The target is a DUF4351 domain-containing protein from Eubacteriales, and the sequence used here may be just one domain of it.

Target sequence: MQSPIYQEWVKEERAEAEEKGRVEGRVETKQEDICKFLARRFGIDSAETQEKVQQLTNLEILDNVLTELFVANSLEEAQHVIKEGLNKYLQ

Starting binder, a 73-residue minibinder: MFSEIIRYIFRYRAKAMIEALDELEEAAEEEEDEEDAEDLRDKILDLLIDESDRAQEFANKLEEEEKKKKKSS

Here is the predicted structure of the unmutated complex.
């Protein structure tokens, strides 16, 4: 007969794995949103820029980056937004 | 000054639209047809992009109208 403690441990492990996968999926989705915004709004779709965006893995920073891209008035401002997002992430 | 208030409003709208994208992704994870969910998200992202372009256009028009008023006086 299986121990109730073992069954509870398996449930906790599954829930943790599911939450981690959900967060990673949201990070990837937000990175794609940003890259699409850059390409469609500003014409920026270089591999260098895409690699920079992929380094952003914090959901709050990704949301802030997209918000600042929304109010950016030029290609130069958009590139600055990405650079500032990387600086905040590394600090 | 007027530009700062408009930028604040646009940031607020951007955050609200980003929250809607998040809620839609959550709902899409529960749908059986992942392709329909991705298509809807792409359309909403295009609206966000279009709103960004319109916000800049609106700000530009206000600045040009102020120049006209100064010049006509």

The site is almost entirely helical. The target's Phe37, Leu66, Thr67, Phe70 and Val71 form a largely nonpolar patch, with Arg26, Lys30, Asp33, Lys36, Arg40 and Arg41 along one flank, and the binder lays two helices across it. All the structures and binding effects that follow are computed, so however plausible, they remain unmeasured. Each mutant is compared with the parent, the best design up to that point.

## L21D

Leu21, in the binder's first helix, only grazes the target's Asp33. Following L21D, the complex is predicted to show impaired binding. No reliable docked arrangement emerges, so the new contacts are unknown. A carboxylate near Asp33 would be repelled, and aspartate is also a much poorer helix former than leucine.

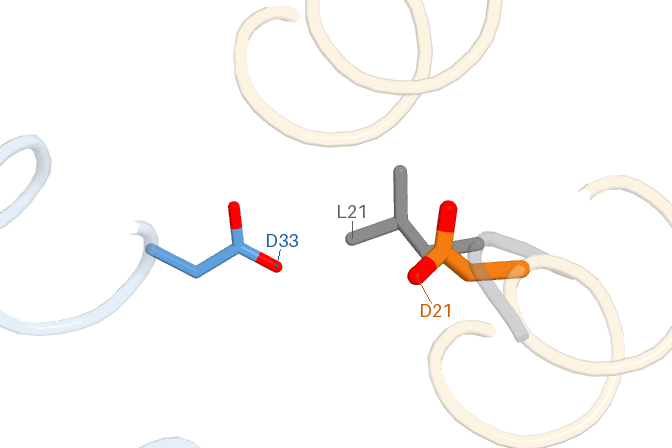
L21D beside the target's Asp33, with the old side chain gray, the new one orange and target residues blue. Each close-up shows one of several predicted models, with close polar atoms joined by dashes; the discussion ignores those that don't recur across predictions.

## S52T

Ser52, in the binder's second helix, lies against the target's Phe37 and Phe70 and hydrogen-bonds to its Arg41 and the Phe70 backbone. The S52T mutant's affinity is estimated to be lower than the parent's, and its placement becomes uncertain. Threonine keeps the hydroxyl, so I suspect there is no room for its extra methyl.

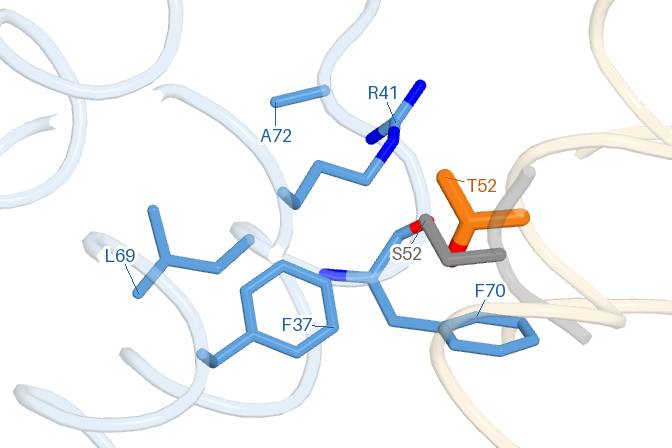
S52T with the target's Phe37, Arg41, Leu69, Phe70 and Ala72.

## E26Q

The binder's Glu26 forms a salt bridge with the target's Arg26. For predicted binding, E26Q is inconsequential. The glutamine makes no lasting contact, suggesting that the ion pair contributes little, as is common where water competes for both charges.

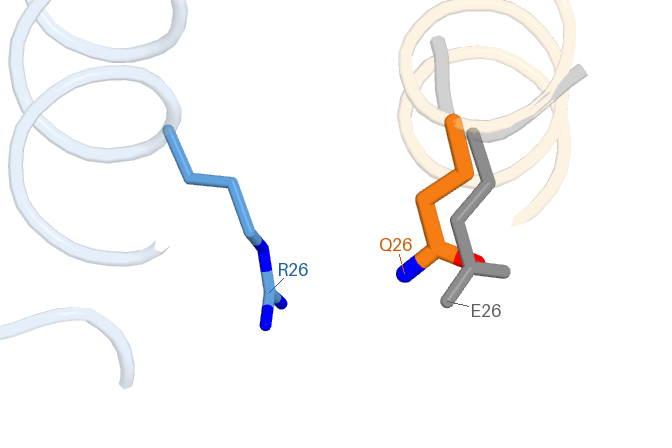
E26Q with the target's Arg26.

## I49E

The binder's Ile49 packs against the target's Phe37, Arg40 and Arg41. Evaluated computationally, I49E hurts binding severely, leaving no convincing model of the complex. Two arginines might seem to invite an acid, but their stems are hydrocarbon, and with Phe37 they probably make a recess where a charge is costly to bury.

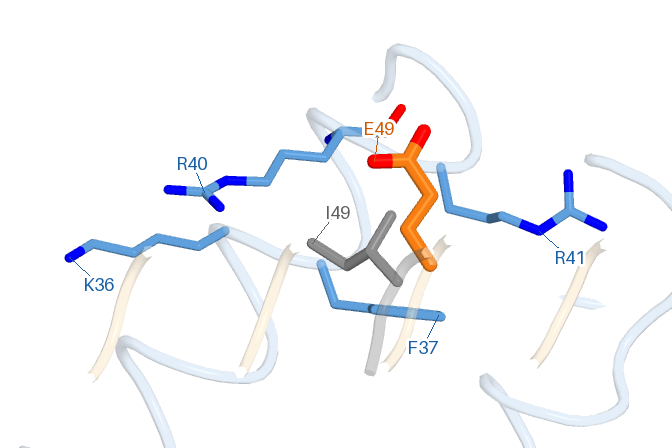
I49E with the target's Lys36, Phe37, Arg40 and Arg41.

## E26V

E26V replaces the binder glutamate that pairs with the target's Arg26, this time with a nonpolar residue. The modelled grip stays about as it was. Valine merely brushes Arg26, and with acid, amide and hydrocarbon performing alike, the position looks permissive.

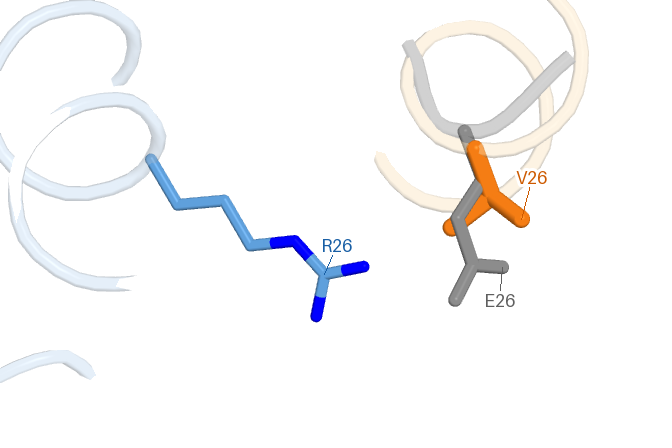
E26V with the target's Arg26.

## A14F

The binder's Ala14 rests on the target's Thr67 and Phe70. Given A14F, the model expects diminished binding and cannot place the binder with confidence. An alanine touching two residues implies close approach of the helices, and a phenyl ring would likely wedge them apart.

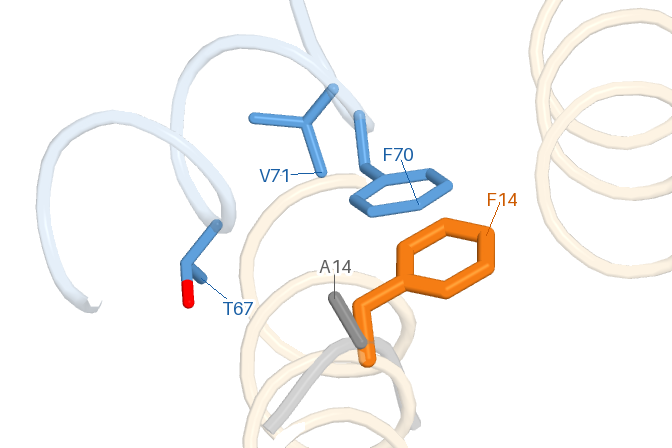
A14F with the target's Thr67, Phe70 and Val71.

## R41H

The binder's own Arg41 makes a salt bridge to the target's Asp33. Following R41H, the complex shows improved predicted binding, and this mutant becomes the parent.

His41 both hydrogen-bonds to Asp33 and packs against it. Elsewhere, the binder's Ile18 and Glu29 pick up the target's Asp63 and Arg22, respectively, and its Asp50 pairs with the target's Arg40. The binder's Glu25 loses the target's Thr29, and its Gln56 loses a hydrogen bond to the target's Arg41. A compact polar ring may seat better than a long, flexible arginine, though these scattered shifts could also contribute.

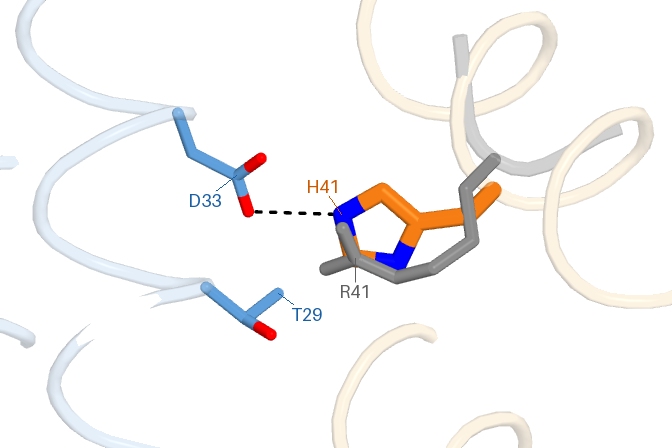
R41H with the target's Thr29 and Asp33.

## I49V

I49V trims one carbon from the binder isoleucine lying on the target's Phe37, Arg40 and Arg41. The mutant's affinity is estimated to be higher than the parent's, so the change is carried forward. Valine touches the same three residues, while the target's Arg40 gains a salt bridge with the binder's Asp42 and loses the one with Asp50. Taken with I49E, this suggests a nonpolar recess that a smaller side chain fits more comfortably.

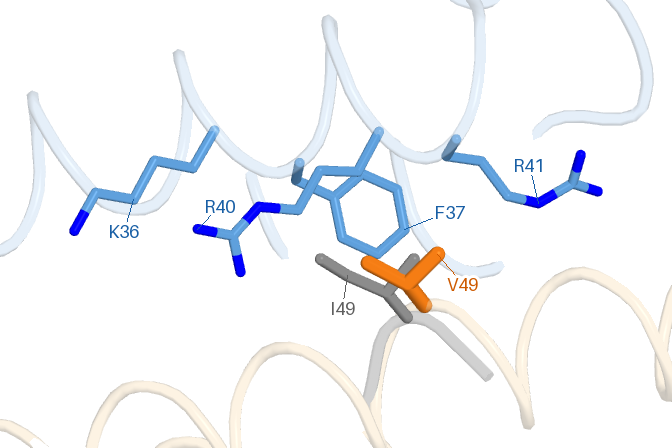
I49V with the target's Lys36, Phe37, Arg40 and Arg41.

## H41F

The binder's His41 packs and hydrogen-bonds against the target's Asp33. For binding, H41F is predicted to be very harmful, and no dependable pose is found. Arginine and histidine can both donate a hydrogen bond to the carboxylate, whereas phenylalanine would presumably shield it from water and offer no partner.

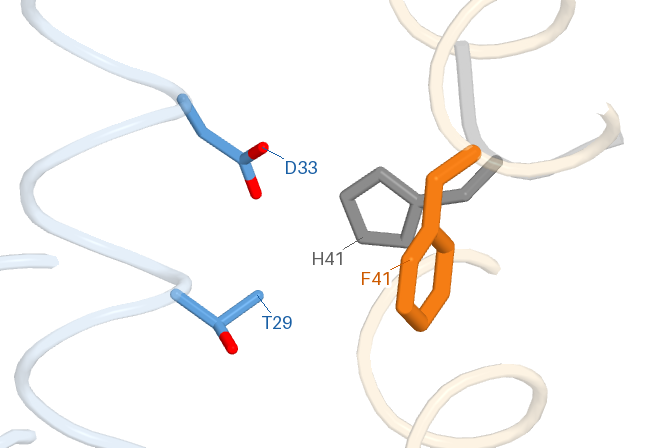
H41F with the target's Thr29 and Asp33.

## F10Q/A14V

The binder's Phe10 and Ala14 both touch the target's Phe70, and Ala14 also meets Thr67. When modelled, F10Q/A14V hurts binding. Both new residues keep those partners, but the binder's Ile18 loses the target's Thr67, while its Glu25 regains a hydrogen bond to Thr29. Lost aromatic packing at position 10 or crowding at 14 could be responsible; the pair cannot tell us which.

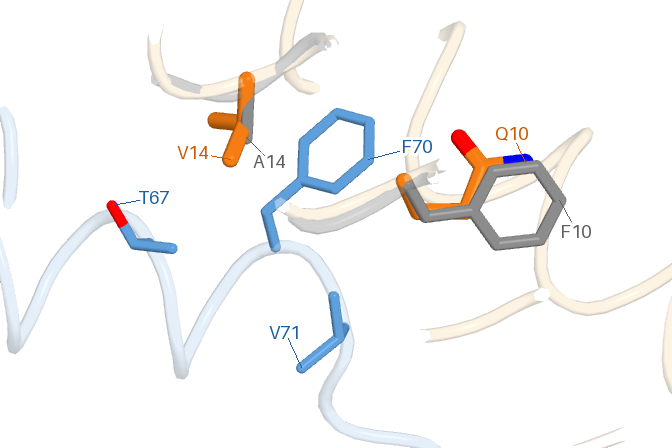
F10Q/A14V with the target's Thr67, Phe70 and Val71.

## A37L/D53K

The binder's Ala37 has no persistent target contact, while its Asp53 packs and forms a salt bridge with the target's Arg41. The binder is altered by A37L/D53K, and its predicted grip tightens. This is the new parent.

Leu37 still makes no steady contact, and Lys53 keeps the packing without the salt bridge. The binder's Met17 now reaches the target's Phe70, and its Glu25 hydrogen-bonds to Thr29. The local contacts do not explain the gain. Lysine does favor a helix more than aspartate, but neither change can be credited alone.

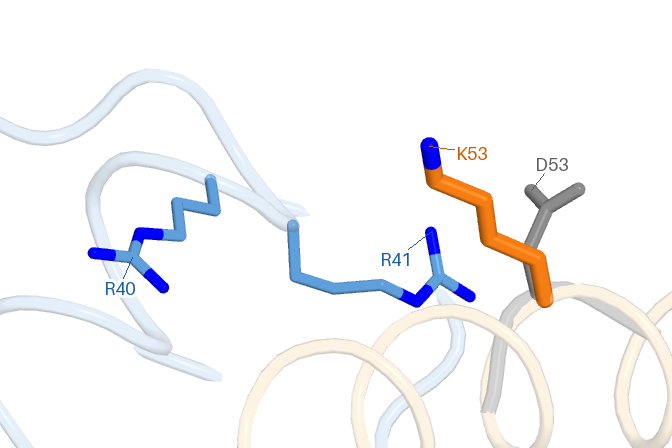
The D53K change with the target's Arg40 and Arg41.

## A55P

The binder's Ala55 makes only glancing contact with the target's Phe70. Given A55P, the model expects greatly diminished binding. The proline has no stable contact, and the binder loses Met17's packing on Phe70, Ser52's hydrogen bond to the Phe70 backbone and Asp42's salt bridge to the target's Lys36. Lacking an amide hydrogen, proline probably distorts the second helix, spreading the damage.

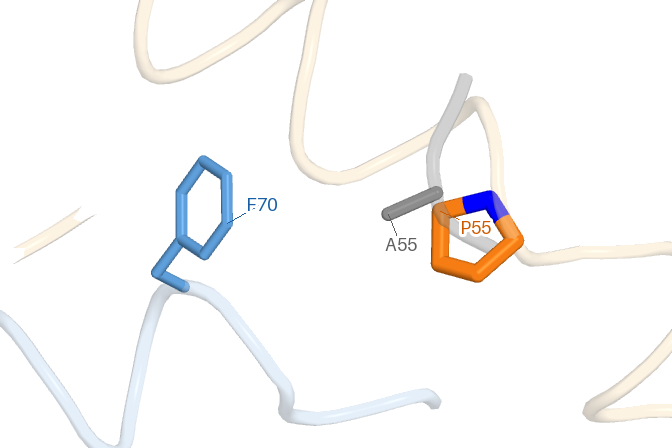
A55P with the target's Phe70.

## I18F/E51A

The binder's Ile18 sits on the target's Asp63, Leu66 and Thr67, and its Glu51 on Phe70. Following I18F/E51A, the complex is predicted to show badly impaired binding. Ala51 still touches Phe70, but Phe18 retains only Leu66. The binder's Ala14 and Lys15 come off the target's Thr67 and its Glu29 off Arg22, although its Asp22 gains a salt bridge to Arg26. This looks like displacement of the first helix, but the double mutant cannot apportion blame.

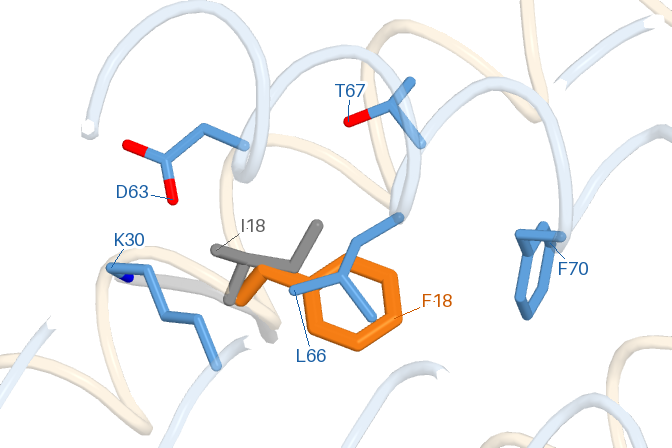
The I18F change with the target's Lys30, Asp63, Leu66, Thr67 and Phe70.

## E51F

E51F puts an aromatic ring where the binder's glutamate leans on the target's Phe70. The mutant's affinity is estimated to be lower than the parent's. Phe51 does contact Phe70, but the binder's Met17 no longer does, so the ring may simply compete for an already occupied surface.

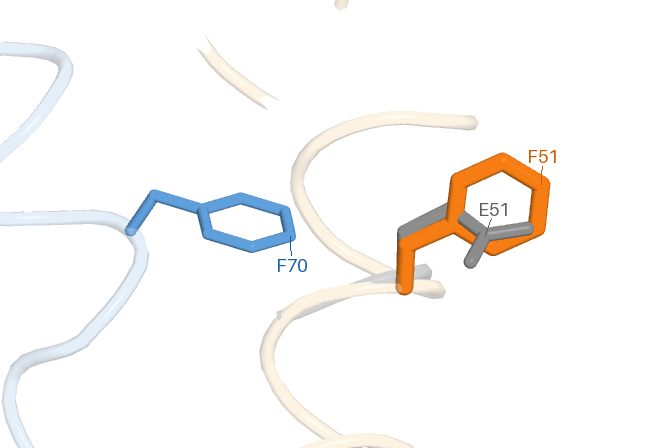
E51F with the target's Phe70.

## L48I

The binder's Leu48 spans the target's Phe37, Leu66 and Phe70. For computed binding, L48I makes little difference, and the parent is retained. Isoleucine loses Leu66 but keeps both phenylalanines, which may be the contacts that matter here.

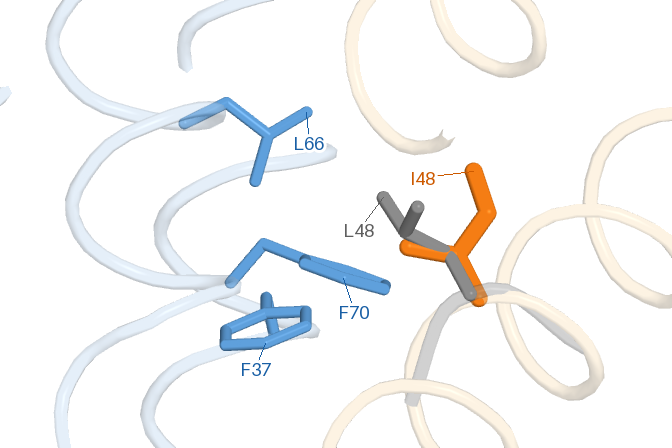
L48I with the target's Phe37, Leu66 and Phe70.

## I18F

Here I18F is made alone, at the binder isoleucine that bridges the target's Asp63, Leu66 and Thr67. In the prediction, it hurts binding severely. Again the ring keeps only Leu66. The binder's Lys15, Met17 and Glu29 lose the target's Thr67, Phe70 and Arg26, respectively, while its Arg7 gains a hydrogen bond to the Val71 backbone. The ring seems too bulky for the helix to seat properly. It is enough to account for the double mutant's loss, leaving the effect of E51A unknown.

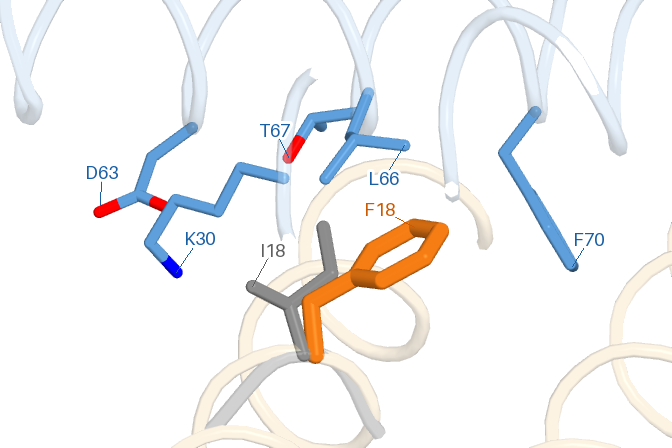
I18F with the target's Lys30, Asp63, Leu66, Thr67 and Phe70.

## R7K

In the parent, the binder's Arg7 only skims the target's Val71. With R7K, the modelled grip is essentially unchanged, and the parent stays. Lysine makes the same marginal contact, as one would expect of a conservative swap at the rim.

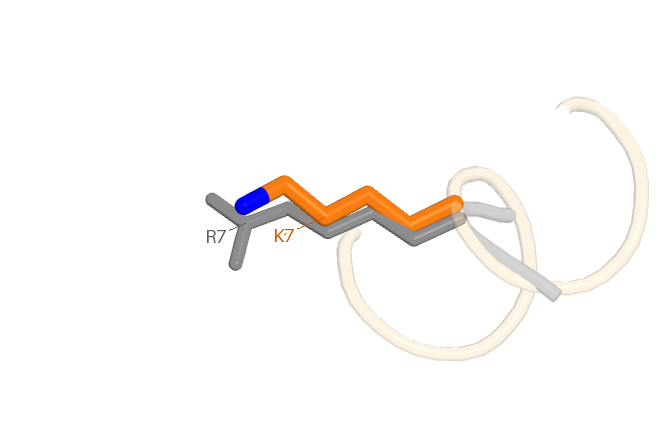
R7K, with no target residue close enough to be drawn.

## What the target wants

The best design carries A37L/R41H/I49V/D53K. It is predicted to bind far better than the starting binder, with a confidently modelled interface.

Final sequence: MFSEIIRYIFRYRAKAMIEALDELEEAAEEEEDEEDLEDLHDKILDLLVDESKRAQEFANKLEEEEKKKKKSS

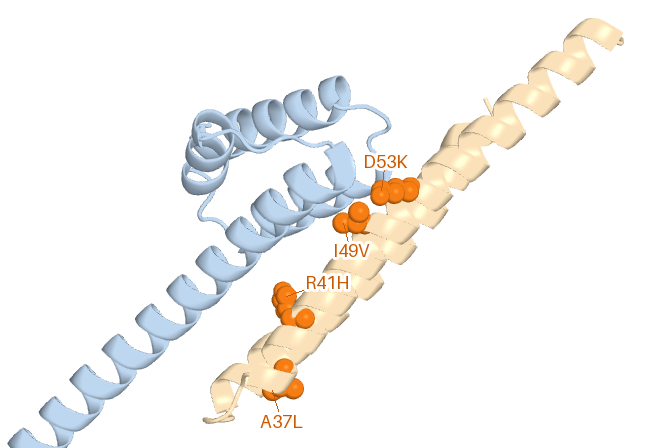
The final complex, with the target pale blue, the binder pale orange and side chains that differ from the start as orange spheres.

The predictions favor a close fit over the target's Phe37, Leu66, Thr67 and Phe70, made with modestly sized side chains. On the binder, that means alanine at 14, isoleucine at 18, leucine or isoleucine at 48, valine at 49 and serine at 52, whose hydroxyl is well placed for hydrogen bonding. Phe10 and Met17 complete the cover of Phe70, though neither was tested alone. Facing the target's Asp33, binder position 41 appears to need a hydrogen-bond donor, with histidine the best of those tried.

The binder's Asp42 and Asp46 complement the target's Lys36 and Arg40, but not every salt bridge counts: the one at binder position 26 seems dispensable, and the best design does without the one at 53. The predictions argue against phenylalanine at binder positions 14, 18, 41 and 51, acids at 21 and 49, even one extra methyl at 52, and proline at 55 within the second helix.